# Recognizing a mixed greasy and charged surface on a DUF3024 protein

Where hydrophobic side chains lie among charged ones, a binder must bury the former without leaving the latter deprived of both water and partners. The target here, a DUF3024 domain-containing protein from Paenibacillus, poses this problem to a helical minibinder of 66 residues.

Target sequence: MDPFTRRRVGQILDGYIQLKVPRQVRDSVRLTYKTEGNRLTLTEHRPSADRRGWSGTDIVQFRLDGKRWTVFTSTGPDEWSLVESIRPAEDFEQQLEQVELDHEGLFWNPDLSSEQV

Starting binder: MSEEQFAFIARIALRSPYFEALVRENGMSLEEFKAVVRENLGADFSDEEIEEFYRAYQPEEEEEEQ

Predicted structure:
Amino acid sequence: MDPFTRRRVGQILDGYIQLKVPRQVRDSVRLTYKTEGNRLTLTEHRPSADRRGWSGTDIVQFRLDGKRWTVFTSTGPDEWSLVESIRPAEDFEQQLEQVELDHEGLFWNPDLSSEQV
Amino acid sequence: MSEEQFAFIARIALRSPYFEALVRENGMSLEEFKAVVRENLGADFSDEEIEEFYRAYQPEEEEEEQ
Repeated sequence: MDPFTRRRVGQILDGYIQLKVPRQVRDSVRLTYKTEGNRLTLTEHRPSADRRGWSGTDIVQFRLDGKRWTVFTSTGPDEWSLVESIRPAEDFEQQLEQVELDHEGLFWNPDLSSEQV
Repeated sequence: MSEEQFAFIARIALRSPYFEALVRENGMSLEEFKAVVRENLGADFSDEEIEEFYRAYQPEEEEEEQ
């Protein structure tokens, strides 16, 4: 993606992360993003079980296809599935709103036997 | 982000696991939670809205915490 678009979506994501992750939990969780071509990946980091470092889990990937942002959910390491309930749209903030709403529980509530211990 | 979208996302952010963790994992009091919510998400939240989320985030019997 072009440098202007990357900077703009980066500024939006910086604001989103600030809203979503209060300072008081940053010892336990951090959100980061990275861009790679036309792909923007949001990753959640938590301390590893042995506390030696941080373990990252990819949450959502936004892909710029022409002028439209398409939303993908992670189905495993480097595995992505299109979220068909979120229509492609030119407005990145609109897509981020749909990810935050998370109507299907795909991004912020792990599925697949996400039982607590 | 537009002011309208920012306010909308801020109102939904209380549903995130990260604000839930303030209550469940960090043991934050209601007053501390209110202060953090207003500091992070802005002053537009009513006490009733914040208290509803706080109560929902308290441990319940479904987790064998009571």

Initially, the binder's first helix lies across target Tyr16, Leu19 and the acid-rich stretch from Glu93 to Leu101. Its second helix meets the target around Lys20, Pro22 and Trp108, and its third reaches Leu19, Pro22 and Gln24. Each variant is made from the current lead and compared with it. All structures and outcomes are computed, not measured.

## 1. Binder positions 17 and 36

The model suggests that arginine in place of Pro17, with alanine in place of Val36, raises affinity. The old residues rest against target Trp108 and Gln24 respectively, whereas their replacements only graze the surface. Elsewhere, some packing is lost, but binder Tyr18 gains target Pro22 and binder Asn40 hydrogen-bonds to the backbone of target Arg23. The benefit may therefore be indirect. This variant becomes the current lead.

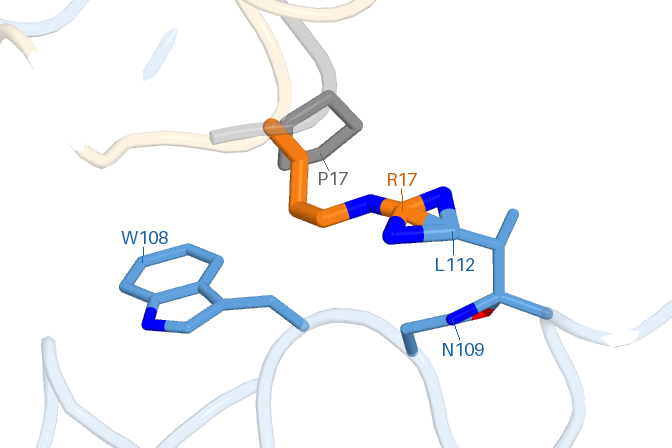
Arginine in place of Pro17 near target Trp108, Asn109 and Leu112, with the old side chain gray, the new one orange and target residues blue. Each close-up shows one of several predicted models, with close polar atoms joined by dashes; only those that persist from model to model count as bonds in the text.

## 2. Binder positions 2 and 19

With phenylalanine in place of Ser2 and tryptophan in place of Phe19, predicted recognition is poorer. In the current lead, Ser2 has no lasting partner and Phe19 lies against target Pro22. The variant cannot be placed reliably, so its contacts offer no explanation. Neither mutation is kept.

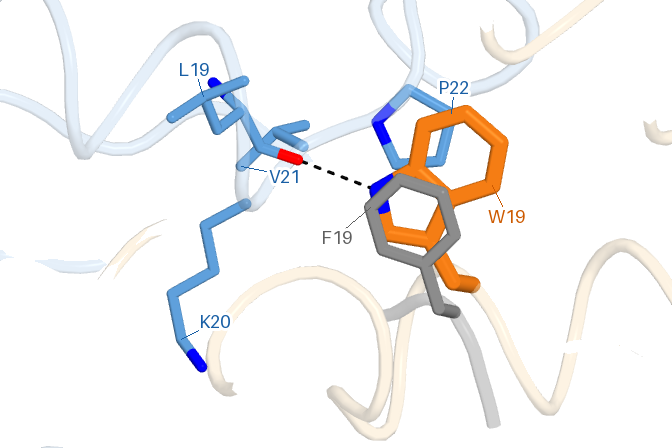
Tryptophan in place of Phe19, beside target Leu19, Lys20, Val21 and Pro22.

## 3. Binder positions 1, 18 and 19

Aspartate in place of both Met1 and Tyr18, with glutamate in place of Phe19, marks a large predicted regression from the current lead. Met1 ordinarily touches target Gly15, while Tyr18 nestles among target Lys20, Val21, Pro22, Val29 and Leu31 and hydrogen-bonds to Glu44. No dependable pose emerges. Burying carboxylates on this largely nonpolar patch, beside an acid, is plausibly costly.

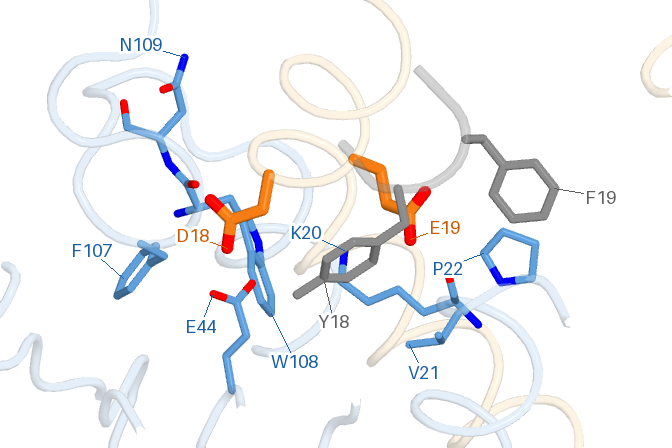
Aspartate in place of Tyr18 and glutamate in place of Phe19, overlaid on the earlier pose near target Lys20, Pro22, Glu44 and Trp108.

## 4. Binder positions 3, 12 and 56

The model suggests that leucine in place of Glu3, methionine in place of Ile12 and valine in place of Ala56 leave affinity higher than before. Only position 12, in the first helix, steadily touches the target: isoleucine meets Tyr16, Glu97 and Glu100, methionine just Glu100. These contacts do not explain the gain. All three mutations carry forward.

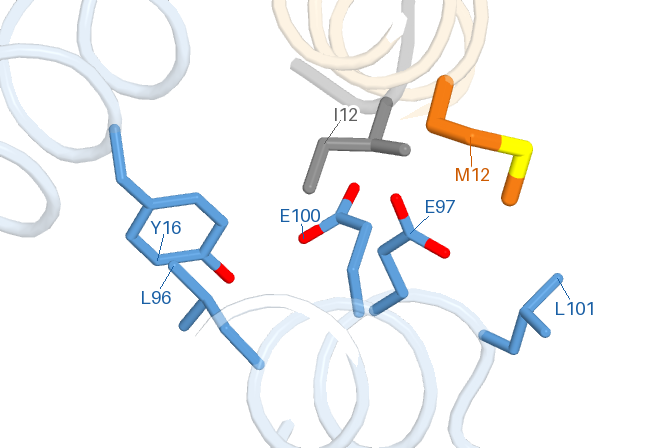
Methionine in place of Ile12, with target Tyr16, Glu97, Glu100 and Leu101.

## 5. Binder positions 16 and 39

In the variant with glutamate in place of Ser16 and lysine in place of Glu39, computed recognition is far poorer. Ser16, in a loop, brushes target Lys20, while Glu39, in the third helix, forms a salt bridge with target Arg23 and a hydrogen bond with Gln24. Charge reversal could turn that bridge into repulsion, although the new pose is too uncertain to tell. The current lead stands.

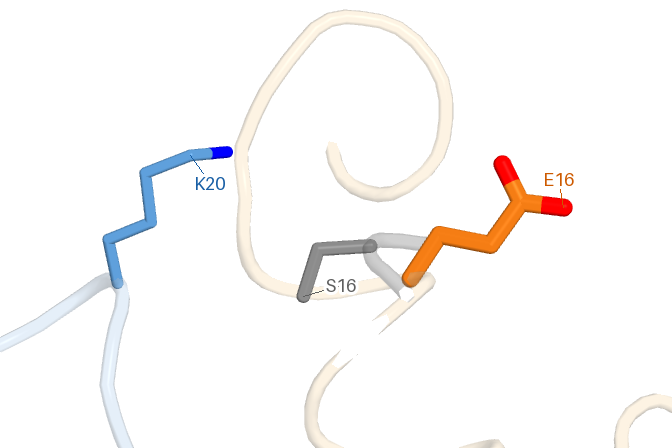
Glutamate in place of Ser16, overlaid on the earlier pose beside target Lys20.

## 6. Binder positions 1, 19 and 20

Glutamine in place of Met1, tryptophan in place of Phe19 and arginine in place of Glu20 bring a steep predicted regression. Glutamine gives up methionine's contact with target Tyr16. Tryptophan keeps target Pro22 and adds a hydrogen bond to the Leu19 backbone, while binder position 20 remains unengaged. The loss cannot be assigned to one mutation, and all are dropped.

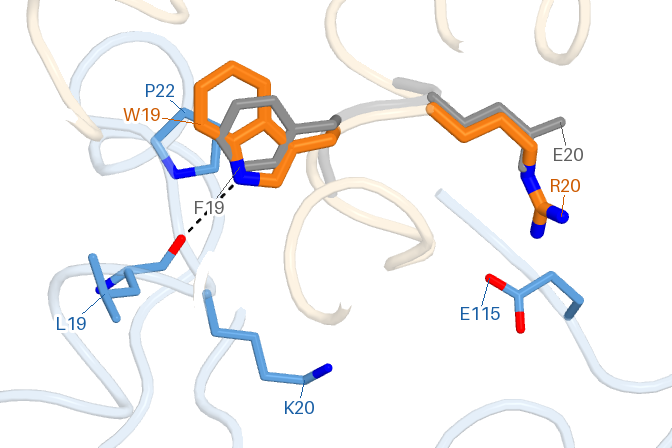
Tryptophan in place of Phe19 and arginine in place of Glu20, with target Leu19, Lys20, Pro22 and Glu115.

## 7. Binder positions 6 and 18

The model suggests that tyrosine in place of Phe6 and phenylalanine in place of Tyr18 lower affinity. Either ring at position 6 covers target Leu19. At position 18, the ring now touches target Trp108 but loses Val21, Pro22, Leu31 and the hydrogen bond to Glu44. The missing hydroxyl may help seat the ring, though this discarded pair does not isolate its effect.

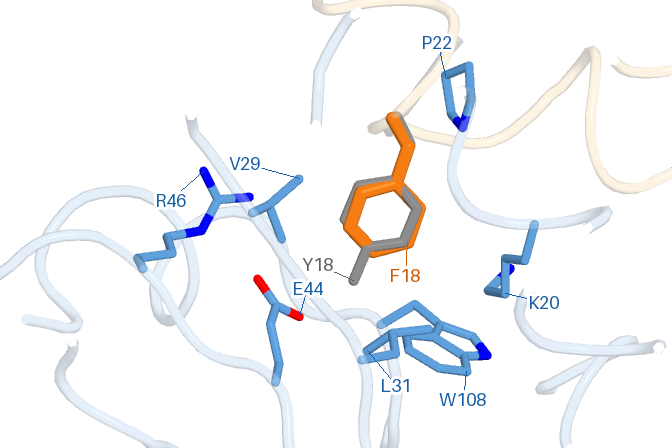
Phenylalanine in place of Tyr18, among target Lys20, Val29, Leu31, Glu44 and Trp108.

## 8. Binder position 19

With tryptophan in place of Phe19 as the sole mutation, predicted recognition is far poorer. Contact with target Pro22 persists, and the hydrogen bond to the Leu19 backbone reappears. The bulkier indole perhaps fits less well, at a cost the extra bond cannot repay. This mutation alone could account for the setback in variant 6.

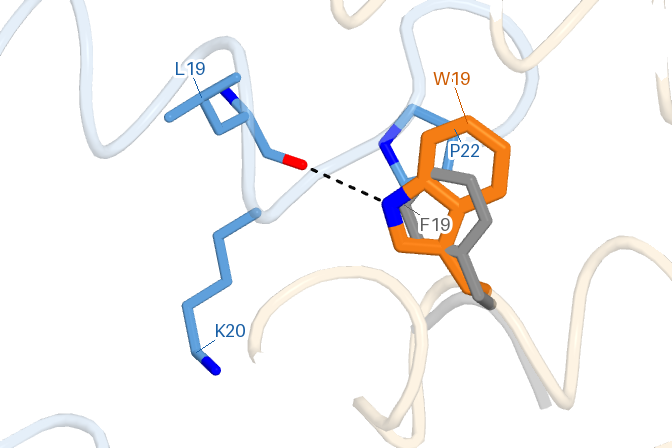
Tryptophan in place of Phe19, next to target Leu19, Lys20 and Pro22.

## 9. Binder position 18

Tryptophan in place of Tyr18 registers as a large computed regression from the current lead. Tyrosine combines broad packing with its bond to target Glu44, whereas the variant finds no trustworthy pose. Aromatic character alone seems insufficient, presumably because an indole matches neither the outline of a phenol nor the position of its donor.

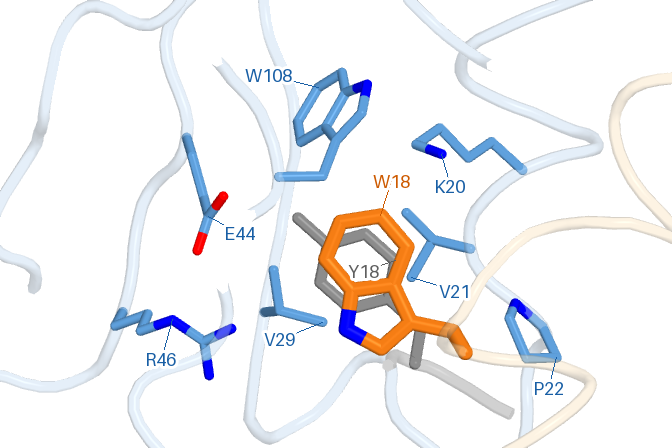
Tryptophan in place of Tyr18, with target Lys20, Val29, Glu44, Arg46 and Trp108.

## 10. Binder positions 1, 18, 19 and 41

The model suggests that alanine in place of Met1, serine in place of Tyr18, tyrosine in place of Phe19 and arginine in place of Leu41 leave affinity much lower. All the original residues lie against the target, with Leu41 on target Leu19. The new arrangement is unresolved, but shrinking some side chains and making others more polar probably erodes hydrophobic packing. None is retained.

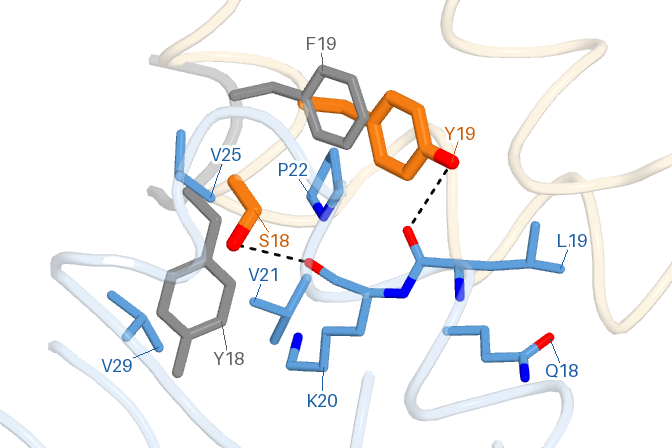
Serine in place of Tyr18 and tyrosine in place of Phe19, near target Leu19, Lys20, Pro22 and Val29.

## 11. Binder positions 1, 19 and 44

With glutamine in place of Met1, tryptophan in place of Phe19 and valine in place of Asp44, modelled recognition is far poorer. Position 1 again releases target Tyr16, and binder position 44 has no stable partner before or after. Tryptophan touches target Lys20 as well as Pro22 and bonds to the Leu19 backbone. Added contacts do not rescue the variant, and the current lead is unchanged.

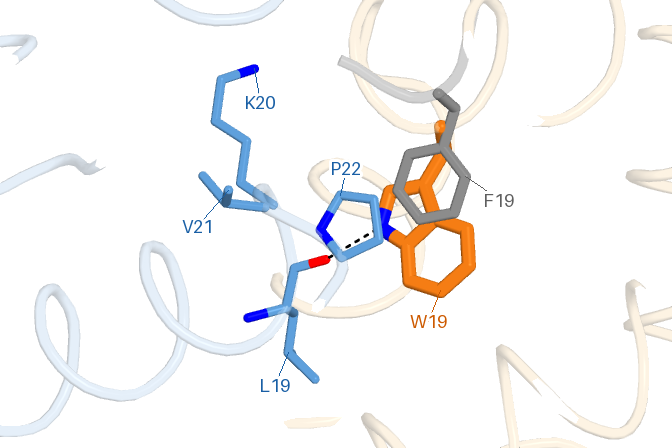
Tryptophan in place of Phe19, alongside target Leu19 through Pro22.

## 12. Binder positions 2, 20, 26 and 44

Phenylalanine in place of Ser2, arginine in place of Glu20, leucine in place of Asn26 and valine in place of Asp44 yield a predicted improvement on the current lead. Leu26, in the second helix, settles against target Gln24 and Val25, which asparagine only skims. Position 2 still just grazes target Glu93, and the other two make no steady contact. Better nonpolar coverage by leucine is a reasonable but unproven explanation. All four are adopted.

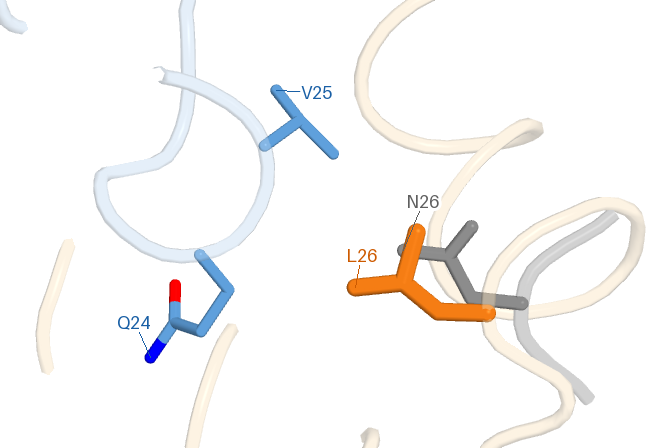
Leucine in place of Asn26, beside target Gln24 and Val25.

## 13. Binder position 2

The model suggests that arginine in place of Phe2 raises affinity. Where phenylalanine hardly reaches target Glu93, arginine forms salt bridges with Asp91 and Glu93, plus a backbone hydrogen bond to the latter. Neighboring binder Met1 also gains target Gly15 and Tyr16. Pairing with the acids apparently outweighs the nearby positive charge of target Arg8. This variant becomes the current lead.

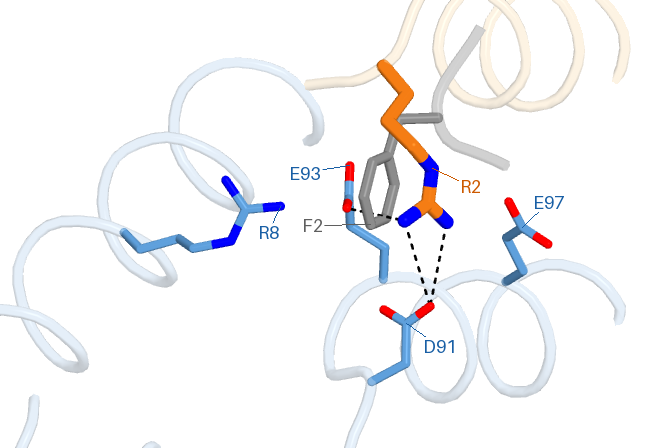
Arginine in place of Phe2, with target Arg8, Asp91, Glu93 and Glu97.

## 14. Binder positions 2, 5, 12 and 40

With lysine in place of Arg2, arginine in place of Gln5, leucine in place of Met12 and tyrosine in place of Asn40, predicted recognition is far poorer. Lys2 loses the salt bridges, although Arg5 now pairs with target Asp91, Glu93 and Glu97. Leu12 preserves methionine's contacts. Tyr40 trades a hydrogen bond to target Gln24 for closer engagement of Arg23, and binder Leu22 and Glu39 also lose Gln24. Disruption there or at position 2 may be responsible, and the variant is set aside.

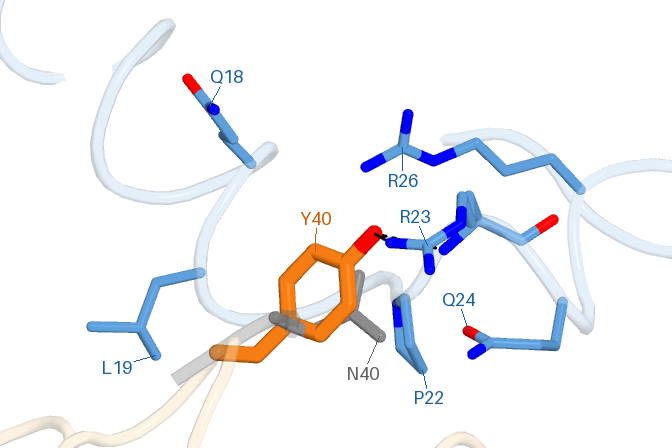
Tyrosine in place of Asn40, near target Pro22, Arg23 and Gln24.

## 15. Binder position 19

Tryptophan in place of Phe19, now on the updated lead, is a computed regression. It stays on target Pro22 and hydrogen-bonds to the backbones of Leu19 and Lys20. However, binder Leu26 leaves target Gln24 and Val25, and binder Phe8 leaves Glu100, suggesting that the larger ring is accommodated at the expense of packing elsewhere. Phenylalanine stays.

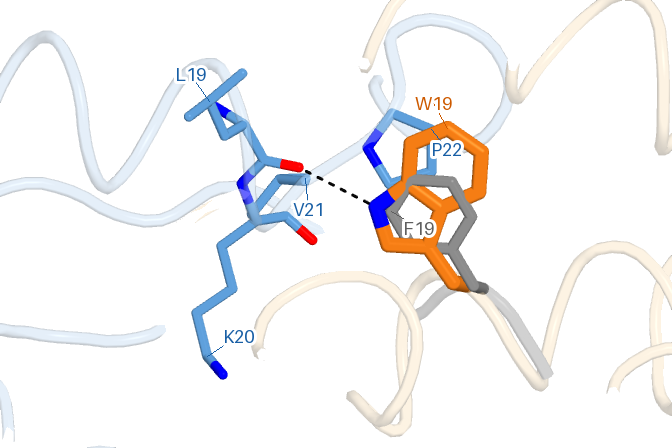
Tryptophan in place of Phe19, shown with target Leu19, Lys20, Val21 and Pro22.

## 16. Binder position 1

The model suggests that leucine in place of Met1 leaves affinity much lower than before. Methionine spans target Ile12, Gly15 and Tyr16, whereas leucine reaches only Gly15. Binder Arg2 also loses its salt bridge to Asp91 and its backbone bond to Glu93. A flexible, unbranched hydrophobic chain may both fit this surface and position its neighbor, and methionine is retained.

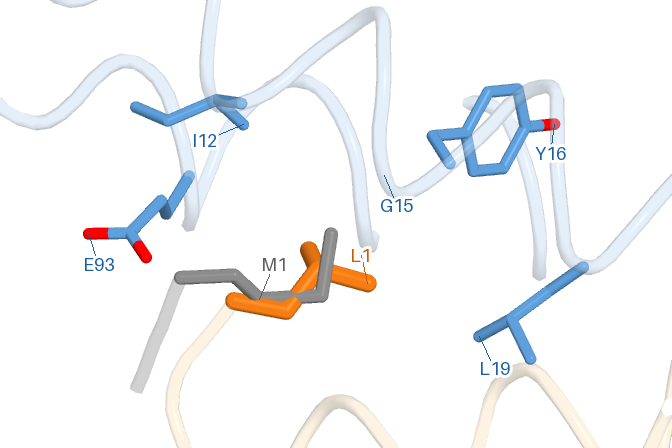
Leucine in place of Met1, with target Ile12, Gly15, Tyr16 and Glu93.

## What the target asks of a binder

The best design overall is variant 13, predicted to be far better than the start, with a confidently modelled interface. It carries Arg2, Leu3, Met12, Arg17, Arg20, Leu26, Ala36, Val44 and Val56.

Final binder: MRLEQFAFIARMALRSRYFRALVRELGMSLEEFKAAVRENLGAVFSDEEIEEFYRVYQPEEEEEEQ

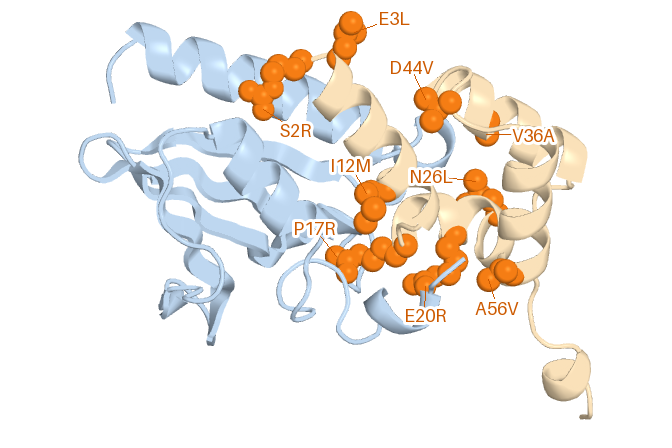
The final complex, with the target pale blue, the binder pale orange and side chains that differ from the start as orange spheres.

The predictions favor closely fitted aromatics in the binder's second helix: tyrosine at 18, bonded to target Glu44, and phenylalanine at 19, against Pro22. At the amino terminus they favor methionine at 1 and arginine at 2, the latter facing target Asp91 and Glu93. Between these anchors, hydrophobic binder residues 6, 8, 9 and 12 cover target Tyr16, Leu19, Glu100 and Leu101.

Support is less direct, because mutations came in groups, for leucine at 26, for glutamate at 39 and asparagine at 40 facing target Arg23 and Gln24, and for arginine at 17, which pairs with target Glu44 in the final model.

The predictions disfavor tryptophan at 18 or 19 and leucine at 1, and less certainly acids at the aromatic positions or a positive charge at 39. On this surface, they favor preserving fit over adding a hydrogen bond with a bulkier side chain.